Design review of a nanobody against a Microbacterium DUF35 domain-containing protein

Target sequence: MTPDEEYWNHCARGELRLQRCDDCGAWLSPPATSCRECLSTRLTWTAASGRATVWSWIRMHRKYFAAPEFAPPYVVGMVLLEEGVRLISSIATPEGIRDPAVEPAVDAPLTLYFDEEPDAEGRRLPRFRLTEA

Starting nanobody (VHH): QVQLQESGGGLVQAGGSLRLSCVASGRISKDNMMVWFRQAPGKERKFVAAILRSETYYAESVKGRFTISRDNAKNTVHLQMNSLKPEDTAVYYCHSARPYSIFDYWGKGTQVTVSS

Predicted starting complex, target first:
């Protein structure tokens, strides 16, 4: 099983997992065969907490992907996971609505959720909503 | 697996221009977003510009002064920086990622210093 397949298999189960080094505790992105900090090969796919913050965001105004989840207008963010890993995802209202008018504050807290059903490519996407205050 | 290498940084007077390049060691999918970030001393990395296929995005602080472009045949992204200001001083990092994925790549950065 490739690291890519393993990542998406965990997403299909509703879990966002990252590789973590068993020896030094570093979280890795992208996946690797050895820890970049201590060179250990003891790496474990470990569930992330699901807590994140808005690191940056943009509003997309044109359709550049065939998939419906990228239909414009929409808000795309670089989210910073509590574990120190960044990824690009949608940012929704606290109610989970992907409202294109949302303007999240930088550093605003986010909570992970997954789509209930797979997308057109068969993936359950890790998405983020603003955390209720 | 994929490595990103930035170049084109240096020292420049305020009002001057620099052109940054980011070259990937392997082919990068057209569905990867290519992003420039910058980090000033003692500060967090901040978004500068992004390109996804042909759509470009800019931080407000650089709109009209910076232009991002992409050459897929050469696996290269450029950042043309005009009308540079001292507050543009930072290490500039190239980033490549496919949305929703943790398979992302960062360059080691290139220093840009703008003197007043």
């Amino acid at each position: 099983m490739t690291p890519d397949e393993e990542y998406w298999n965990h997403c299909a189960r509703g879990e966002l997992r990252l590789q973590r080094c068993d020896d030094c505790g570093a979280w890795l992105s992208p996946p690797a065969t050895s820890c970049r900090e201590c060179l250990s090969t003891r790496l474990t796919w470990t569930a992330a907490s699901g807590r994140a913050t808005v690191w940056s965001w943009i509003r997309m105004h044109r359709k550049y992907f065939a998939a419906p989840e990228f239909a414009p207008p929409y808000v795309v963010g670089m989210v910073l996971l509590e574990e120190g890993v960044r990824l690009i995802s949608s940012i929704a209202t606290p109610e989970g609505i992907r409202d294109p008018a949302v303007e999240p504050a930088v550093d605003a807290p986010l909570t992970l959720y997954f789509d209930e059903e797979p997308d057109a490519e068969g993936r359950r996407l890790p998405r983020f909503r603003l955390t209720e205050a | 697996q994929v490595q990103l290498q930035e170049s084109g940084g240096g020292l420049v007077q305020a009002g001057g221009s620099l052109r940054l390049s980011c070259v990937a060691s392997g082919r990068i999918s057209k569905d990867n977003m290519m992003v420039w970030f910058r980090q000033a001393p003692g500060k967090e990395r901040k978004f500068v510009a992004a390109i996804l296929r042909s759509e470009t995005y800019y931080a407000e602080s650089v709109k009209g002064r910076f232009t991002i472009s992409r050459d897929n045949a050469k696996n290269t992204v450029h950042l043309q920086m005009n009308s540079l200001k001292p507050e543009d001083t930072a290490v500039y990092y190239c980033h490549s990622a496919r949305p929703y994925s943790i398979f992302d790549y960062w360059g080691k950065g290139t220093q840009v210093t703008v003197s007043s």

The site on this DUF35 protein combined a largely hydrophobic strand surface, including W55, I58, M78 and I88, with an N-terminal helix carrying P3, D4 and Y7 and a loop at S29 to P31. The binder's framework residues F37, R45 and F47 lay against the strands, while its CDR3 loop reached strands, helix and loop. Numbering is sequential along each chain and follows no antibody scheme. All structures and outcomes here were predicted by a model, and none was checked experimentally.

The first variant carried S54D, at a binder CDR2 serine with no steady target contact. Predicted affinity was essentially unchanged from that of the parent sequence, the best design so far, and the edit was dropped. The aspartate found no partner either, which probably explains why its charge mattered little.

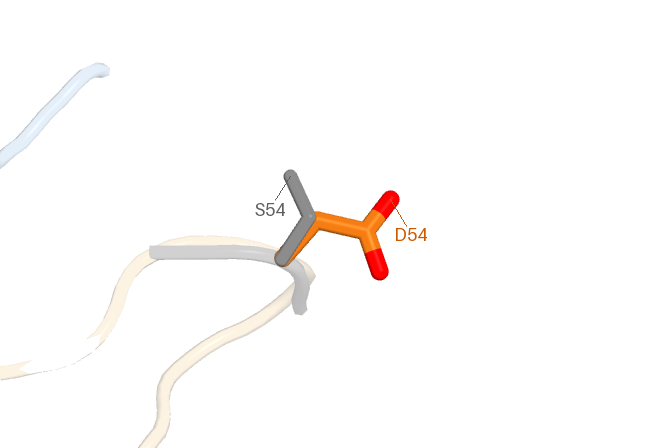
The S54D edit, with the old side chain gray and the new one orange; target residues, blue in close-ups, are too distant to appear here. The close-ups each come from a single predicted structure, whose polar contacts are dashed; the description keeps to bonds found in a majority of the models.

Y100I replaced a CDR3 tyrosine that packed against target S89, L125 and P126 and hydrogen-bonded to R127, while its backbone bonded to target Y7 and the backbone of I88. Predicted affinity fell sharply. No reliable binding pose emerged, but a short, branched isoleucine presumably could supply neither the ring's broad surface nor its hydroxyl.

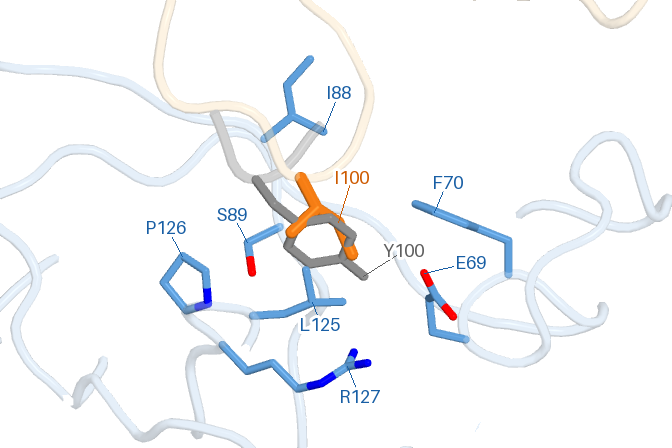
Y100I with target residues including I88, S89, L125, P126 and R127.

Y100Q exchanged the same tyrosine for a flexible, polar glutamine. There was a large fall in predicted affinity, and the binder could not be placed with confidence. Glutamine can form hydrogen bonds, so that ability alone seemed insufficient here.

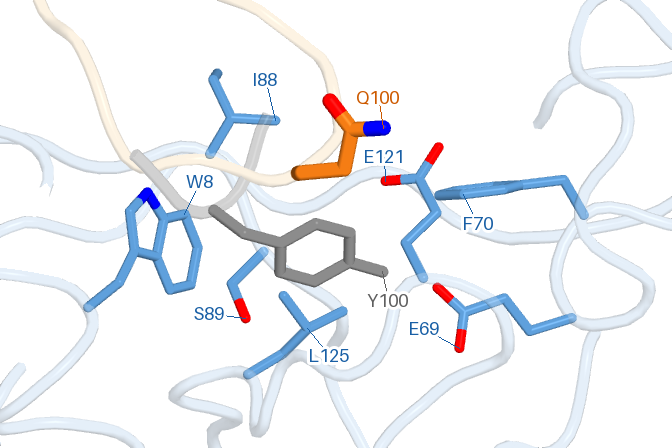
Y100Q with target residues including W8, I88, S89 and L125.

Y100R put a long, positively charged side chain in that tyrosine's place. Predicted affinity again fell steeply, with no dependable pose to inspect. Taken together, the aliphatic, polar and charged replacements suggested a need for the shape of an aromatic ring, and the parent sequence kept Y100.

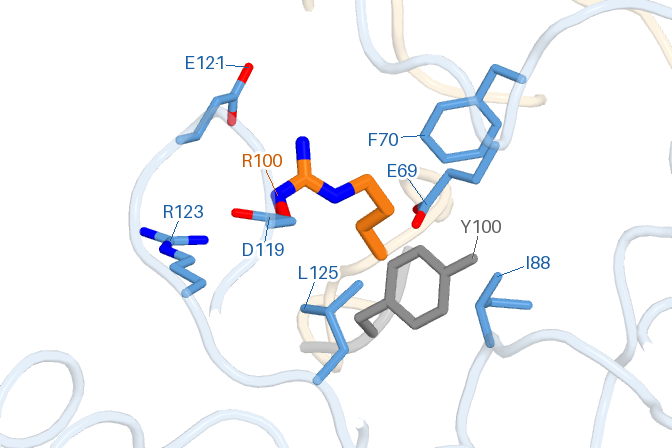
Y100R with target residues including D119, E121, R123 and L125.

F103Y added a hydroxyl to the CDR3 phenylalanine that rested on target P3, D4, Y7 and P31. The variant fell far below the parent sequence in predicted affinity. The tyrosine hydrogen-bonded to target D4 and packed against D4, P30 and P31, but left P3 and Y7, while binder A97 replaced P99 against target I88. Accommodating the hydroxyl may have drawn the ring off part of the helix, at a cost the new bond did not repay.

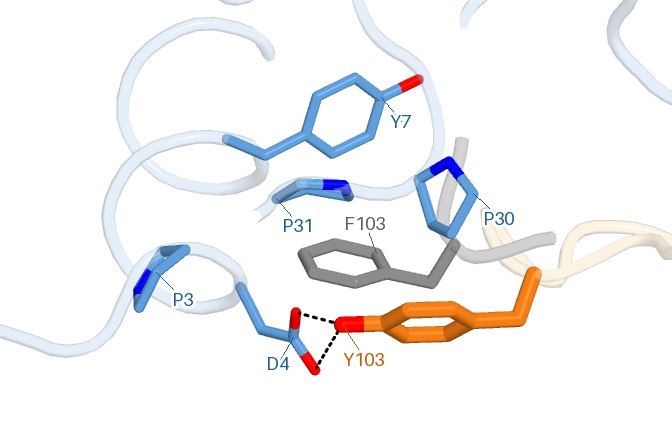
F103Y beside target P3, D4, Y7, P30 and P31.

K30S and D31S together replaced two charged CDR1 residues, neither in steady contact with the target. Predicted affinity rose, and this variant became the parent sequence. The serines made no lasting contacts themselves. Elsewhere, binder R45 gained a hydrogen bond to the backbone of target W55, and binder F47 gained a backbone hydrogen bond to target S56 and packing against W57, although binder P99 left target I88. The framework may have settled better on the strands, but neither edit could be credited separately.

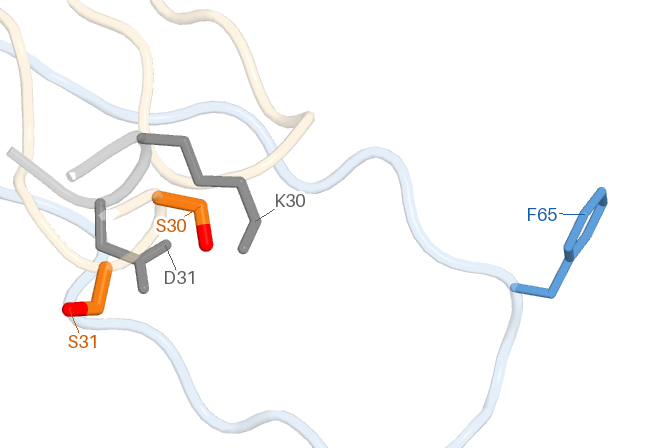
K30S and D31S with target F65.

I102Y enlarged a CDR3 isoleucine that nestled among target Y7, L18, P31, W45 and V85 and hydrogen-bonded through its backbone to target S29. A steep fall in predicted affinity followed. The tyrosine kept Y7, P31 and V85 but lost L18, W45 and the S29 bond. A long ring with a polar tip was probably a poor fit for this hydrophobic pocket.

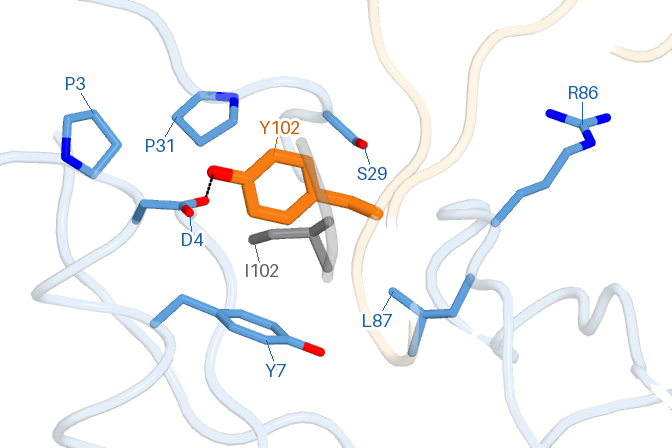
I102Y with target residues including Y7, S29, P31 and L87.

S101N altered the neighbouring binder serine, which only grazed target D4, Y7, W8 and L87. Predicted affinity fell by a wide margin, even though the asparagine hydrogen-bonded to D4 and packed against Y7 and W8. Binder Y57 and Y105 gained contact with target I58 and P30, respectively, while binder M33 and F47 lost their packing on target I88 and W57. Extra bulk against the helix may have disturbed the fit along the strands.

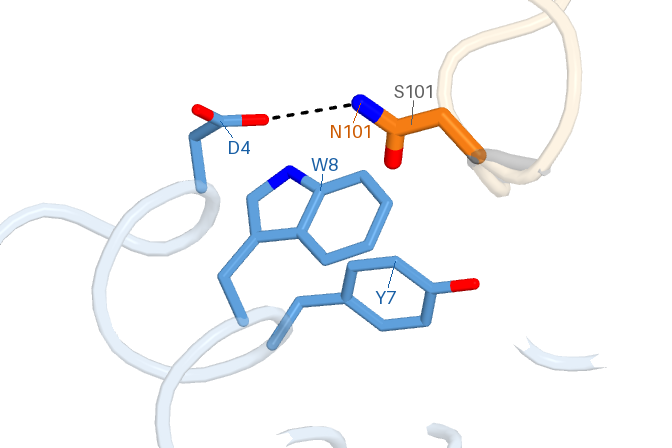
S101N beside target D4, Y7 and W8.

F103L substituted leucine for the binder ring that, in the current parent sequence, touched target P3, D4 and P31. This brought a large fall in predicted affinity. Leucine retained D4 and P31 but not P3. Binder M33 and F47 again lost target I88 and W57, while binder Y105 gained target P30. Hydrophobicity alone apparently could not replace the reach and flat face of phenylalanine.

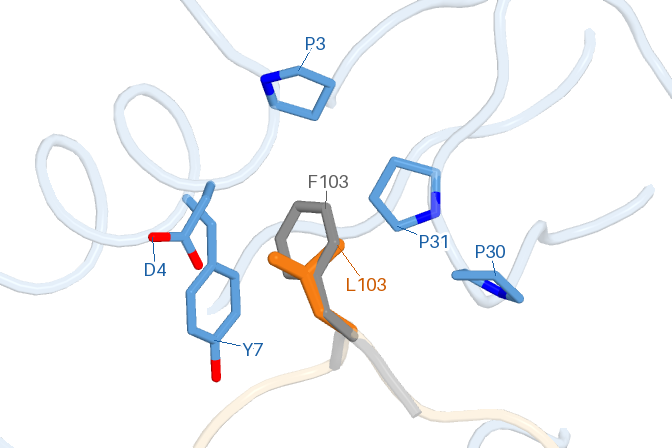
F103L with target P3, D4, Y7, P30 and P31.

I102F placed a nonpolar ring where the binder's isoleucine met target Y7, L18, P31, W45 and V85. Predicted affinity fell heavily. The phenylalanine kept most of those partners and added target P30 and L87, but lost W45 and the backbone bond to S29. The pose shifted, creating contacts with target Y64, F65 and I88 while breaking the framework hydrogen bonds to target W55 and S56 and separating binder E44 from target V106. As with tyrosine, the ring was probably too bulky to sit as isoleucine had.

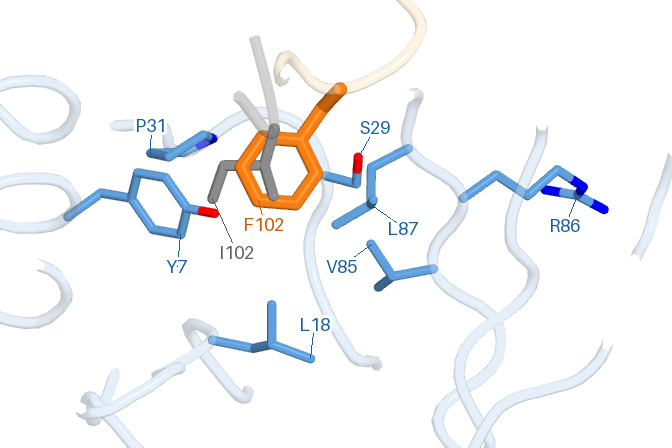
I102F among target residues including Y7, L18, P31, V85 and L87.

R53T removed a positive charge from CDR2, where the arginine had no stable target partner. Predicted affinity fell, though less than with the preceding CDR3 edits, and R53 was retained. Threonine also made no steady contact, so the contacts did not explain the loss.

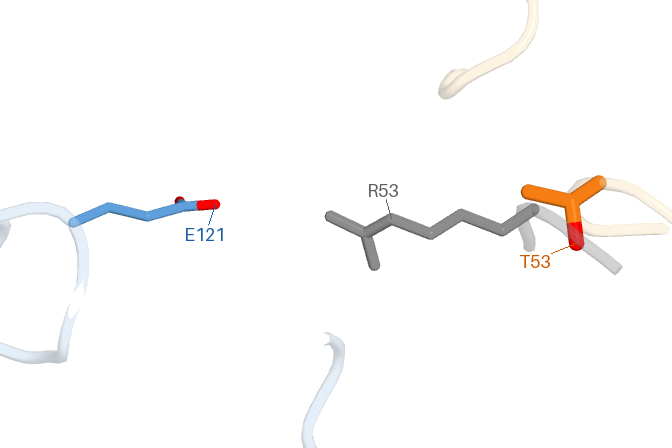
R53T with target E121.

I102S and Y105K were tried together, changing the binder's pocket-filling isoleucine and a CDR3 tyrosine that brushed target P30. With this pair, predicted affinity fell sharply and no trustworthy pose was obtained. A small, polar serine would plausibly leave the pocket unfilled, but the lysine might also have contributed.

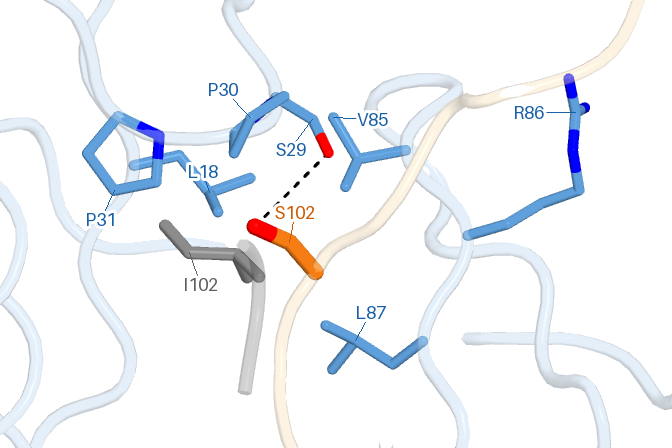
I102S with target residues including L18, S29, P31 and V85.

Another variant combined E55D, at a CDR2 glutamate in marginal contact with target Y64 and F70, with F103E, at the ring lying on target P3, D4 and P31. Predicted affinity fell far below that of the parent sequence. Binder D55 formed a salt bridge with target R62 and a hydrogen bond to Y64, and binder Y57 and A97 gained packing, but E103 merely skimmed target P30. Losing the ring and placing a negative charge near target D4 seemed the likelier cause, although the edits were not separated. Neither was kept.

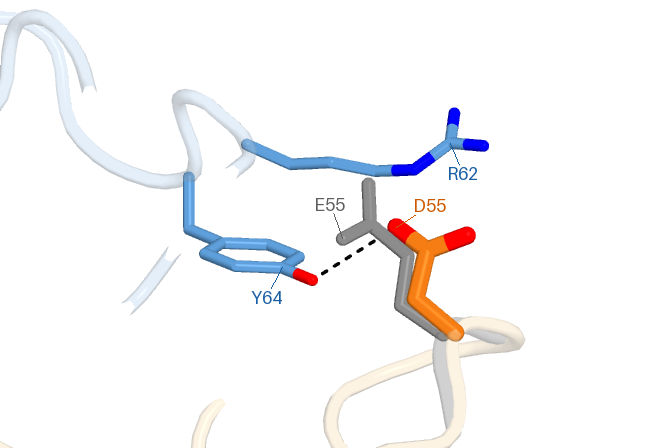
E55D beside target R62 and Y64.

L52Y introduced an aromatic side chain at a CDR2 leucine that had no persistent contact with the target. Predicted affinity rose, and the edit joined K30S and D31S in the parent sequence. The tyrosine made no steady contact either, and the only gain was binder Y105 packing against target P30. The benefit may have been indirect, since that same contact had also appeared in variants that fared poorly.

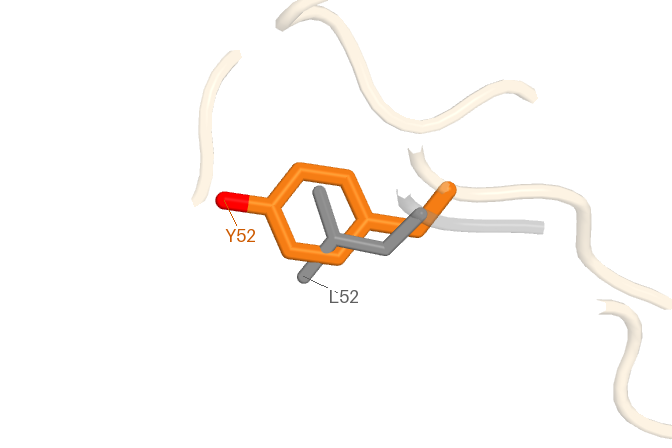
L52Y, with no target residue near enough to be drawn.

D104E lengthened the CDR3 aspartate that hydrogen-bonded to target S29. Predicted affinity held about level, so D104 stayed. The glutamate packed against target R86 instead of bonding to S29, and binder I102 regained a contact with target V85. These changes may have balanced out, or the S29 bond may have been worth little.

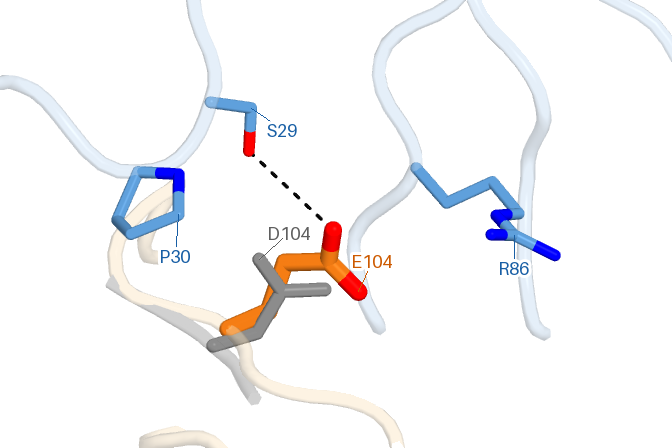
D104E with target S29, P30 and R86.

M34D swapped a CDR1 methionine without steady target contact for a short, acidic residue. The result was a rise in predicted affinity, and the edit was carried forward. The aspartate did not engage the target. Binder I102 picked up target V85, while the hydrogen bonds from binder I102 and D104 to target S29 disappeared, as did the packing of binder Y105 on target P30. An indirect adjustment of CDR3 was possible, but the contacts offered no clear explanation.

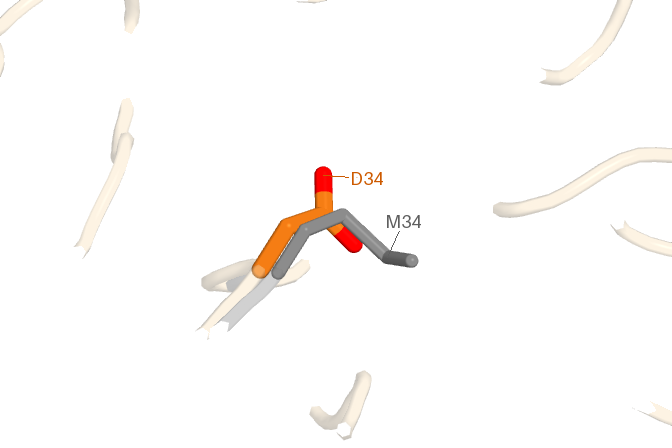
M34D, with no target residue close enough to show.

E55A trimmed the binder glutamate that by then lay against target R62. Predicted affinity scarcely moved, and the parent sequence was retained. Alanine touched target Y64 instead, as did binder Y57, while binder Y52 met target F70 and binder R53 formed a salt bridge with target E69. CDR2 seemed able to make alternative contacts of similar worth.

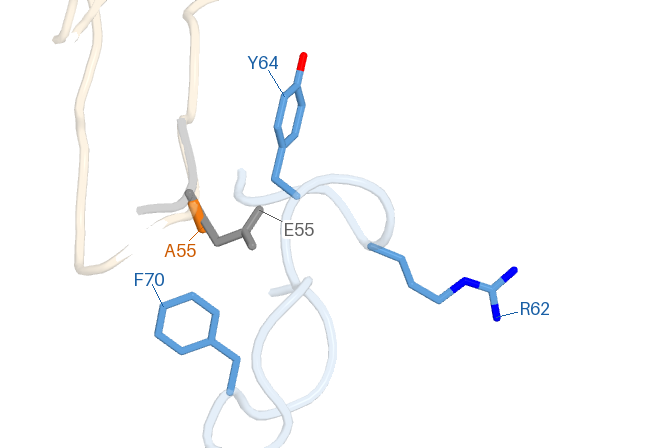
E55A with target R62, Y64 and F70.

The best design overall carried K30S, D31S, M34D and L52Y. Its predicted affinity was far above that of the starting nanobody, and its interface was modelled with confidence.

Final sequence: QVQLQESGGGLVQAGGSLRLSCVASGRISSSNMDVWFRQAPGKERKFVAAIYRSETYYAESVKGRFTISRDNAKNTVHLQMNSLKPEDTAVYYCHSARPYSIFDYWGKGTQVTVSS

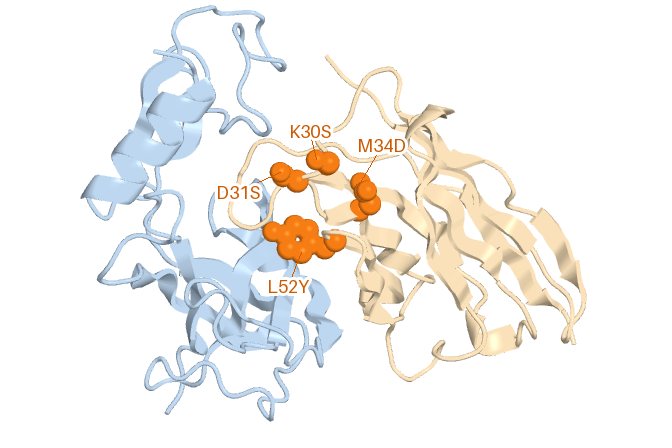
The final complex, with the target pale blue, the binder pale orange and the side chains that differ from the start as orange spheres.

Against this target, the predictions favored a closely fitted CDR3. That meant tyrosine at binder position 100, packing on target S89, L125 and P126 and bonding to R127; a small serine at 101 beside the helix; a branched, aliphatic isoleucine at 102 in the pocket lined by target Y7, L18, P31, W45 and V85; and phenylalanine at 103 between the helix and target P31. Binder M33, F37, R45, F47, H95 and W106 covered the strand surface around target W55, I58, M78 and I88, with R45 also forming a salt bridge to target D107. This mostly aromatic and hydrophobic patch was never edited, so its preferences remained untested.

The predictions disfavored nonaromatic replacements at binder position 100, asparagine at 101, rings at 102, and tyrosine or leucine at 103, even where new hydrogen bonds appeared. They tolerated S54D, E55A and D104E, but preferred arginine to threonine at 53. The gains all came from CDR1 and CDR2 positions without steady target contact, so the models favored preserving binder residues 100 to 103 and varying the loops around them.